# Designing a minibinder against Haemophilus pseudouridine synthase

Our target was a pseudouridine synthase from Haemophilus, possibly just one domain of it.

Target sequence: MALSNQKPKKKQGLIIGDMKKAREGAWKLCQTKENPAITRFESVSCEPNLRLFILKPQTGKTHQLRVAMKSLGSPILGDGLYGKNTEKIDRTYLHATQLEFDYLNNFISVTCLPSQGQFWIKPTVFEQIQVYLTKPFFIKIEISV

Starting binder: KEEIFEKPFKYLKKLFVSEKDNEEADNWFELIKSGKIKNEEDITGSADSVAKMMLKLYKKLFN

Here is the predicted structure of the unmutated complex.
Amino acid sequence: MALSNQKPKKKQGLIIGDMKKAREGAWKLCQTKENPAITRFESVSCEPNLRLFILKPQTGKTHQLRVAMKSLGSPILGDGLYGKNTEKIDRTYLHATQLEFDYLNNFISVTCLPSQGQFWIKPTVFEQIQVYLTKPFFIKIEISV
Amino acid sequence: KEEIFEKPFKYLKKLFVSEKDNEEADNWFELIKSGKIKNEEDITGSADSVAKMMLKLYKKLFN
Repeated sequence: MALSNQKPKKKQGLIIGDMKKAREGAWKLCQTKENPAITRFESVSCEPNLRLFILKPQTGKTHQLRVAMKSLGSPILGDGLYGKNTEKIDRTYLHATQLEFDYLNNFISVTCLPSQGQFWIKPTVFEQIQVYLTKPFFIKIEISV
Repeated sequence: KEEIFEKPFKYLKKLFVSEKDNEEADNWFELIKSGKIKNEEDITGSADSVAKMMLKLYKKLFN
């Protein structure tokens, strides 16, 4: 899950493209799709100028989720590389919420809710997180043994 | 068996942890593997979501 204070170009869909290094340790999304980063997402407004993004990466590329959010015009709140810092932003608002995979013919699912951060603890954000807890996993890792 | 535990960590770190916070994440992961951290409330900082996720996974796989 991630938070942004900027309105996205689209509220749900697929973000796909090759990634290549840019300056100063940043990455950028290309129009080519030879070995693409693939992120499915949906989003809801929690309150004015605060939107929750549910990110479902189908690949695991460096900075994939941060670059995906930037490409929407909605940089992750508190991201010092792809966004604008403000003196009131206490952390980067990108949270690993659910991990699901098969191991030795057993399905493993782990859920971790955000509990620290001035924007994670807002009632409006907490309520929207509760709505999404009953949905299919946000992040999937396939681990073959 | 460590591969099932290490592989998710590397994946989550790549997606969720900024390069400046990699050492913090690595430090938490080592504390979890050694059994020195047992409570999620003790995990703080910018890499906390990945570290808390790995602690939950550790308990599920090895309990």

Every structure and binding outcome here was computed by a model, and none was measured.

## Variant 1: F16M/S46T

Swapped into the starting design, F16M/S46T impaired predicted binding. Let's look at the binder's first helix, where Phe16 had rested against target Leu65, Leu94, His95, Ala96 and Ile139. Methionine lost Leu65 and Ile139, so a flexible chain may have filled this largely hydrophobic site less well than a ring. Binder Ser49 also lost its packing against target Ala96, while loop position 46 only grazed target Arg91 as either serine or threonine.

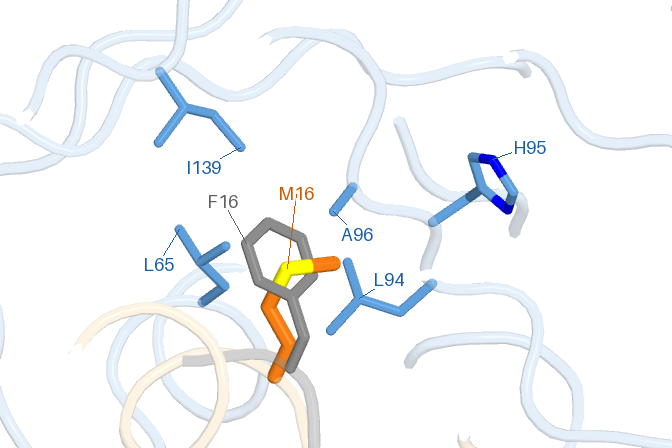
F16M beside Leu65, Leu94, His95, Ala96 and Ile139, with the old side chain gray, the new one orange and the target's residues blue. The close-ups each come from a single predicted structure, whose polar contacts are dashed; the text goes by what most predictions agree on, which may be fewer bonds.

## Variant 2: Y11W/K14L

The binder was modified through Y11W/K14L, and its predicted affinity held roughly steady. In the first helix, Trp11 kept tyrosine's contacts with target Gly60 and Ile141 and traded Ile139 for Thr59. Leu14 only brushed target Lys61 and Thr62, where lysine had lain snugly. Either these contacts mattered little or the edits offset each other, and the starting design stayed.

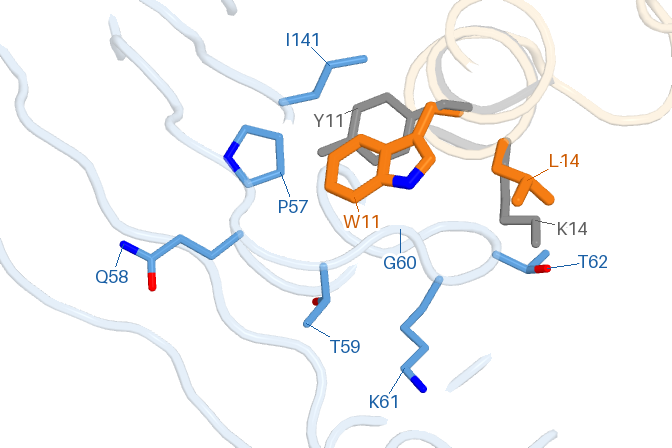
Y11W/K14L with target Thr59, Gly60, Lys61, Thr62 and Ile141.

## Variant 3: L15Y/F16I/L57Y

After L15Y/F16I/L57Y, predicted affinity was reduced. The model could not place this binder reliably, so we can speak only of what was replaced. Leu15 had nestled among target Pro57, Gly60, Gln64 and Leu65, next to the Phe16 site. Leu57, in the binder's third helix, had met target Phe101 and Val110. Reshaping these hydrophobic side chains together may have spoiled the fit.

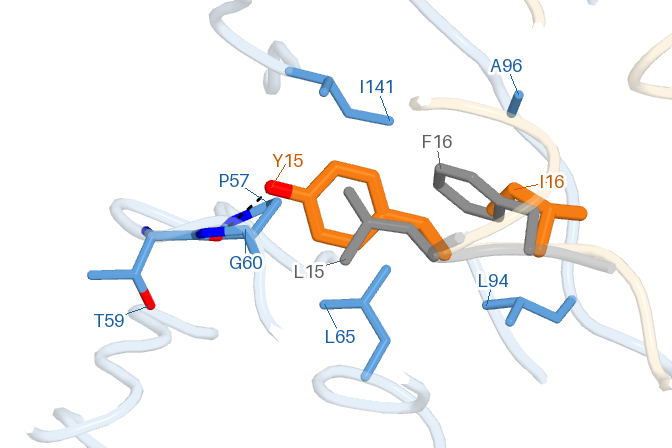
L15Y/F16I with target Pro57, Gly60, Leu65, Leu94 and Ala96.

## Variant 4: F16H/M53S

Introducing F16H/M53S weakened modelled binding and left the binding position uncertain. Met53, in the binder's third helix, had stretched along the target from Ala96 through Leu99 and over to Val110. Serine is much shorter, and histidine is more polar than phenylalanine, so both helices plausibly gave up hydrophobic contact.

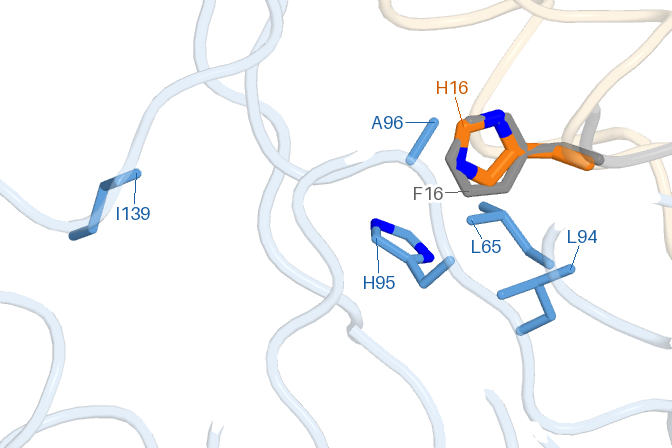
F16H with target Leu65, Leu94, His95, Ala96 and Ile139.

## Variant 5: F16L/K56F

With F16L/K56F, the binder's predicted affinity fell. In the third helix, Phe56 met the same target residues as lysine had: Val110, Thr111 and Cys112. Leu16, however, retained only target Leu94 and Ala96. That makes position 16 the likelier cause, and suggests that hydrophobicity without the ring's breadth was not enough.

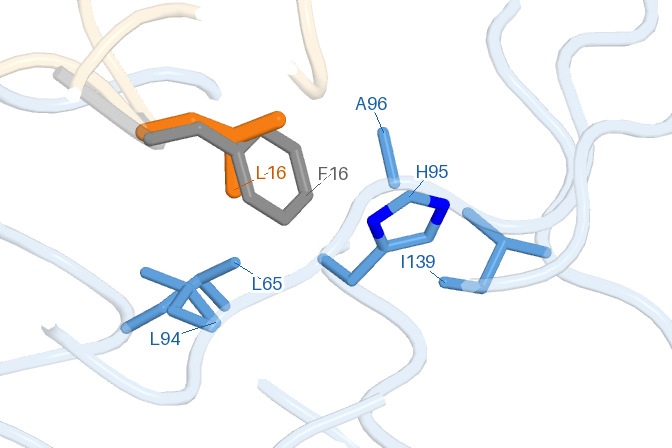
F16L with target Leu65, Leu94, His95, Ala96 and Ile139.

## Variant 6: L15G/G45L

Predicted affinity after L15G/G45L was greatly reduced, and no dependable complex emerged. Glycine removed the side chain that had filled the space by target Pro57 and Leu65, and it also tends to destabilize helices. The binder's Gly45 had scarcely reached target Arg91, but leucine there might have strained the loop. Either edit could have contributed.

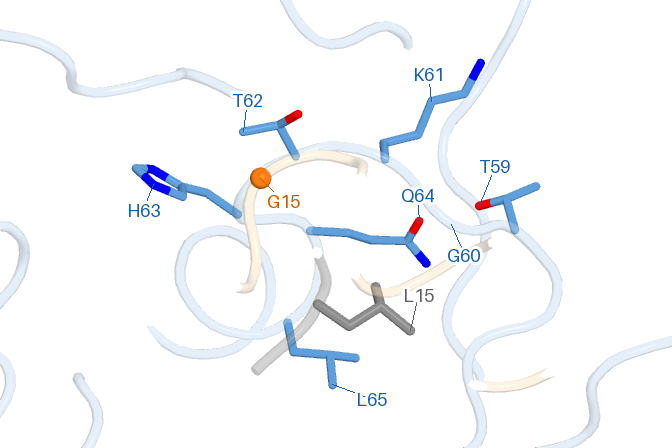
L15G, with the variant overlaid on the earlier design's pose, beside target Gly60, Gln64 and Leu65.

## Variant 7: P8W/S18L

Placed in the starting design, P8W/S18L boosted predicted binding. In the first helix, Pro8 had touched target Phe101 and Ile143; tryptophan kept both and reached Leu99. It probably covered more of this hydrophobic patch, and removing proline may have steadied the helix. In the following loop, Leu18 exchanged serine's hydrogen bond to target Arg66 for packing against Arg66 and Thr92. Remember that arginine has a hydrocarbon stem that a leucine can lean on.

Elsewhere, binder Lys1 and Lys56 gained hydrogen bonds to target Tyr103 and Thr111. Binder Lys60 picked up target Val110 as Leu57 lost it, and Phe16 lost Ile139. We cannot divide the credit between the edits, and both were carried forward in the best design so far.

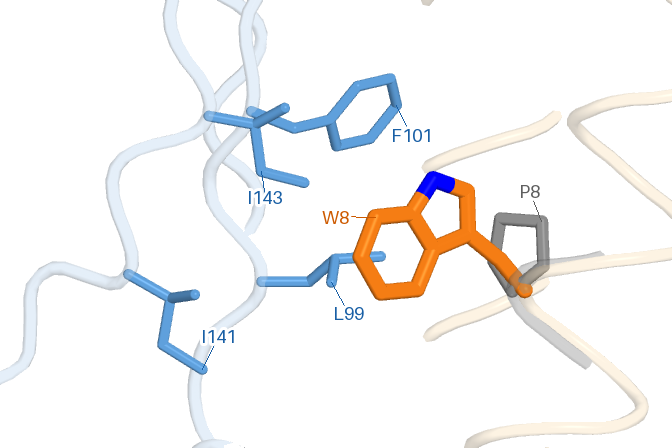
P8W with target Leu99, Phe101, Ile141 and Ile143.

## Variant 8: L15F/F16Q

The binder next received L15F/F16Q, and its predicted affinity fell sharply, with no trustworthy placement on the target. Phenylalanine may have been too bulky for leucine's niche by target Pro57 and Gly60, while glutamine offered a polar amide to the site around target Leu65 and Leu94.

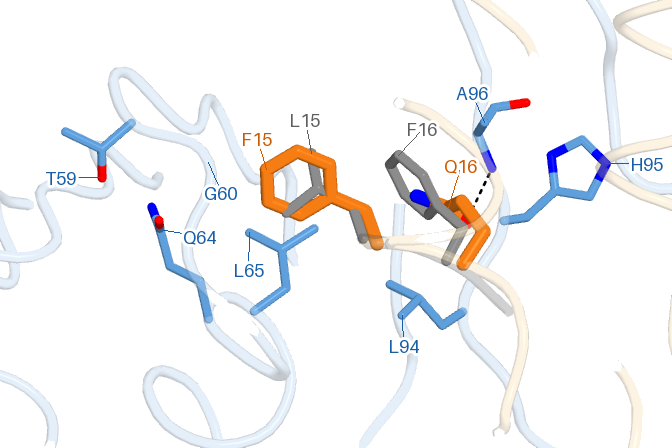
L15F/F16Q with target Gly60, Gln64, Leu65, Leu94, His95 and Ala96.

## Variant 9: L15F/F16I/L18N

After L15F/F16I/L18N, computed affinity was much lower, and the model settled on no convincing arrangement. Notice that binder positions 15 and 16 both stayed hydrophobic, but the ring moved from one to the other. Shape may therefore have mattered, although replacing Leu18, which had leaned on target Arg66 and Thr92, clouds that reading.

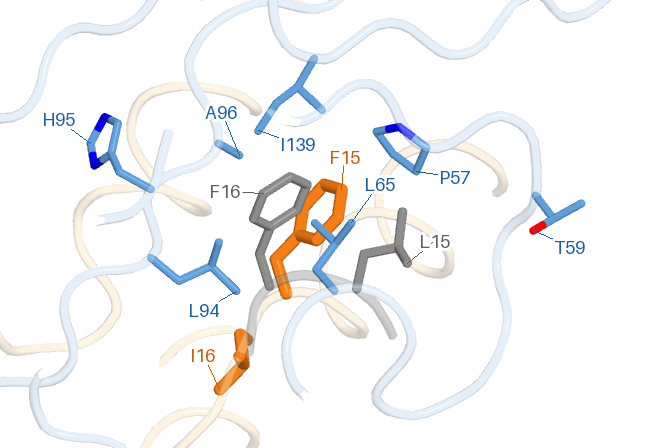
L15F/F16I with target Pro57, Leu65, Leu94, His95 and Ala96.

## Variant 10: Y11E/L15E/F16N

Swapped into the best design so far, Y11E/L15E/F16N severely impaired predicted binding. The complex was too uncertain to give new contacts. The original side chains had formed a largely hydrophobic face against target Gly60, Leu65 and Leu94. Burying charged or polar groups there would mean stripping away their water, presumably with little in return.

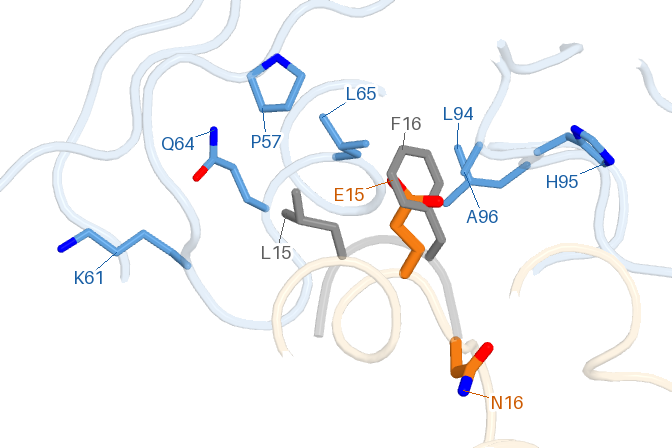
L15E/F16N with target Pro57, Gln64, Leu65, Leu94 and Ala96.

## Variant 11: K14S/L18N/T44D

With K14S/L18N/T44D, the binder's expected affinity dropped. Ser14 lost lysine's packing against target Lys61 and Thr62, though its backbone hydrogen-bonded to that of target His63. Asn18 stayed against target Arg66 and formed hydrogen bonds to Arg66 and Thr92, while loop position 44 remained marginal near target Gln116. So new hydrogen bonds were no guarantee of improvement, perhaps because they merely replaced bonds to water.

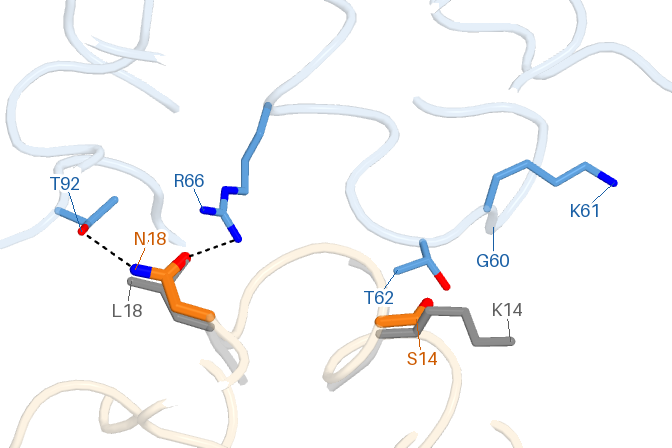
K14S/L18N with target Lys61, Thr62, Arg66 and Thr92.

## Variant 12: K1M/W8L/K14S

Predicted affinity after K1M/W8L/K14S was essentially unchanged, and the edits were not kept. At the binder's tip, Met1 stayed against target Tyr103 without the earlier backbone hydrogen bond. Leu8 kept target Phe101 and gained Ile141, but lost Leu99 and Ile143, so this patch apparently accepted more than one hydrophobic shape. Ser14 made only glancing contact. Its tolerance here makes L18N or T44D a likelier cause of the previous variant's decline.

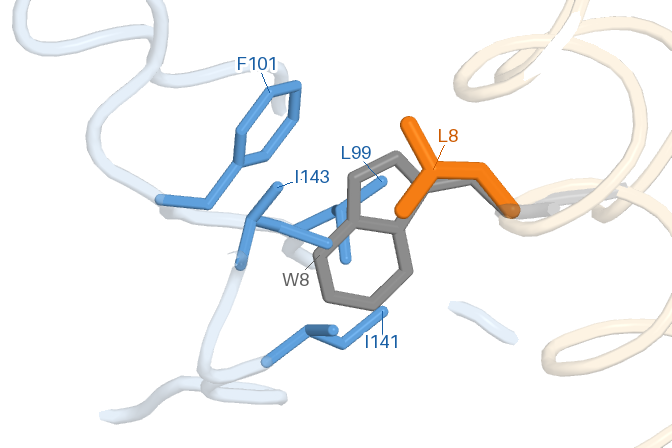
W8L with target Leu99, Phe101, Ile141 and Ile143.

## Variant 13: L15Y/L57N

Introducing L15Y/L57N greatly weakened modelled binding, leaving no reliable picture of the complex. Tyrosine may have crowded the niche by target Pro57 and Gly60. Asparagine, which is polar and a poor helix former, replaced the binder leucine that had met target Phe101. Both helices may have suffered.

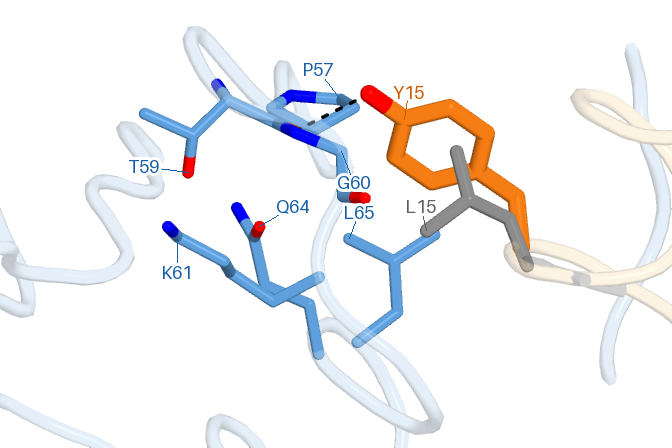
L15Y with target Pro57, Gly60, Gln64 and Leu65.

## Variant 14: K1M/N22F/N27K

The binder was altered through K1M/N22F/N27K, and its predicted affinity rose. Here the contacts do not explain the result. Met1 again lay against target Tyr103 and lost the backbone hydrogen bond, while positions 22 and 27, in the binder's second helix, had no consistent target contact before or after. Replacing those asparagines might have stabilized the helix, but that is a guess. All three edits were carried forward in the best design so far.

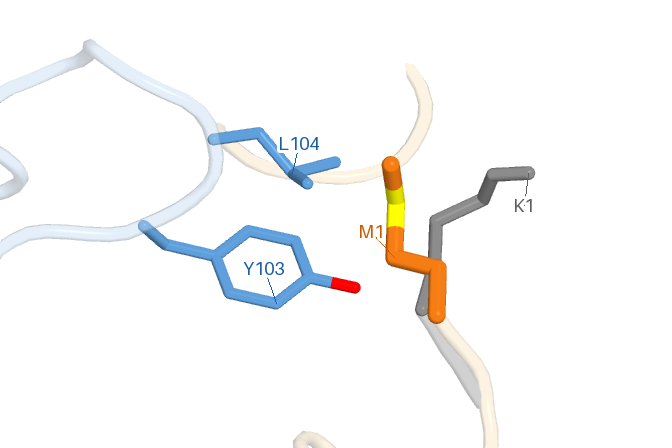
K1M with target Tyr103 and Leu104.

## Variant 15: Y11A/F16Y/E19D

After Y11A/F16Y/E19D, predicted affinity stayed about level, so the edits were not adopted. Tyr16 met the same target residues as phenylalanine, which by now again included Ile139. That supports a preference for a six-membered aromatic ring. Ala11 kept target Ile141 but lost Gly60 and a hydrogen bond to the Thr59 backbone. In the second helix, Asp19 packed less against target His63 than glutamate had, but preserved the hydrogen bond to it and the salt bridge to Arg66.

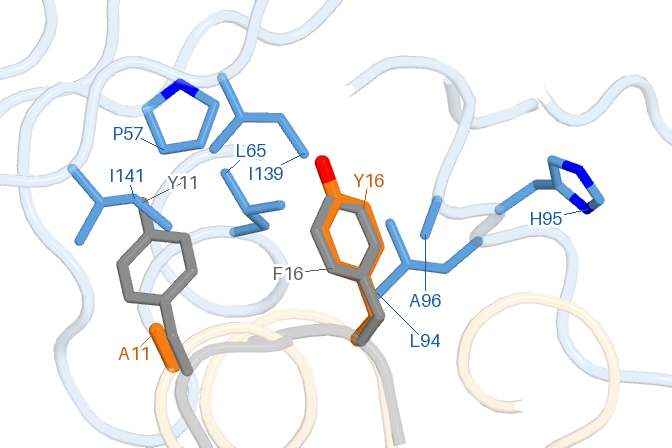
F16Y/Y11A with target Leu65, Leu94, His95, Ala96, Ile139 and Ile141.

## Variant 16: L15E/M53F

Placed in the best design so far, L15E/M53F impaired predicted binding. Phe53 kept all of methionine's target neighbors and added Cys112. Glu15, by contrast, only skimmed the site leucine had filled. Nearby, binder Tyr11 lost its hydrogen bond to target Thr59 and Leu18 came away from Arg66, although binder Lys14 and Ser49 gained hydrogen bonds. The charge at position 15 seems the likelier cause.

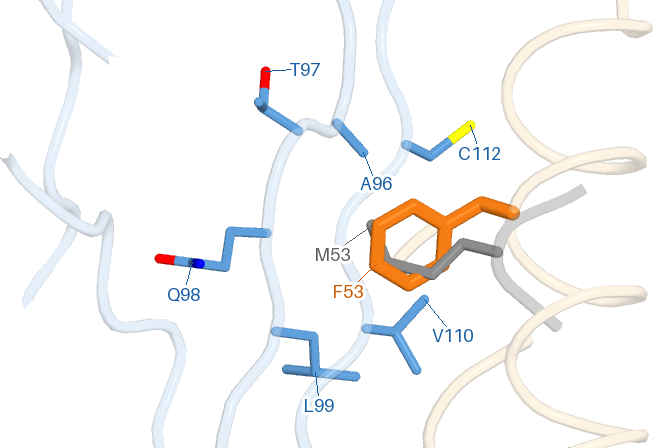
M53F with target Ala96, Thr97, Gln98, Leu99, Val110 and Cys112.

## What this target wants from a binder

The best design overall was variant 14, carrying K1M/P8W/S18L/N22F/N27K. It was predicted to bind far better than the starting design, with a confidently modelled interface.

Final binder: MEEIFEKWFKYLKKLFVLEKDFEEADKWFELIKSGKIKNEEDITGSADSVAKMMLKLYKKLFN

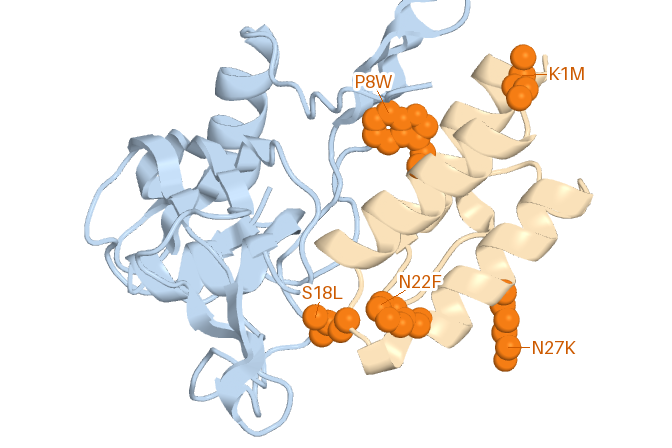
The final complex, with the target pale blue, the binder pale orange and the side chains that differ from the start as orange spheres.

So what should you take away? Edits always came in groups, so each preference is an inference. Above all, the predictions favored leucine at binder position 15, against target Pro57, Gly60, Gln64 and Leu65, and phenylalanine or tyrosine at 16, against the site around Leu94. They also favored a sizeable hydrophobic residue at 8, over target Phe101, and leucine at 18, against Arg66 and Thr92. Binder positions 11 and 14 appeared forgiving.

In the third helix, the predictions favored keeping Met53 along target Ala96 through Leu99, and Leu57 against Phe101. Polar contacts completed the modelled interface: an acid at binder position 19 paired with target Arg66, while binder Asp48, Ser49 and Lys52, never varied, engaged target Arg91, the Ala96 backbone and Ser115, respectively.

The predictions argued against glycine, charge or aromatic bulk at binder position 15, aliphatic or small polar replacements at 16, and small polar residues at 53 and 57.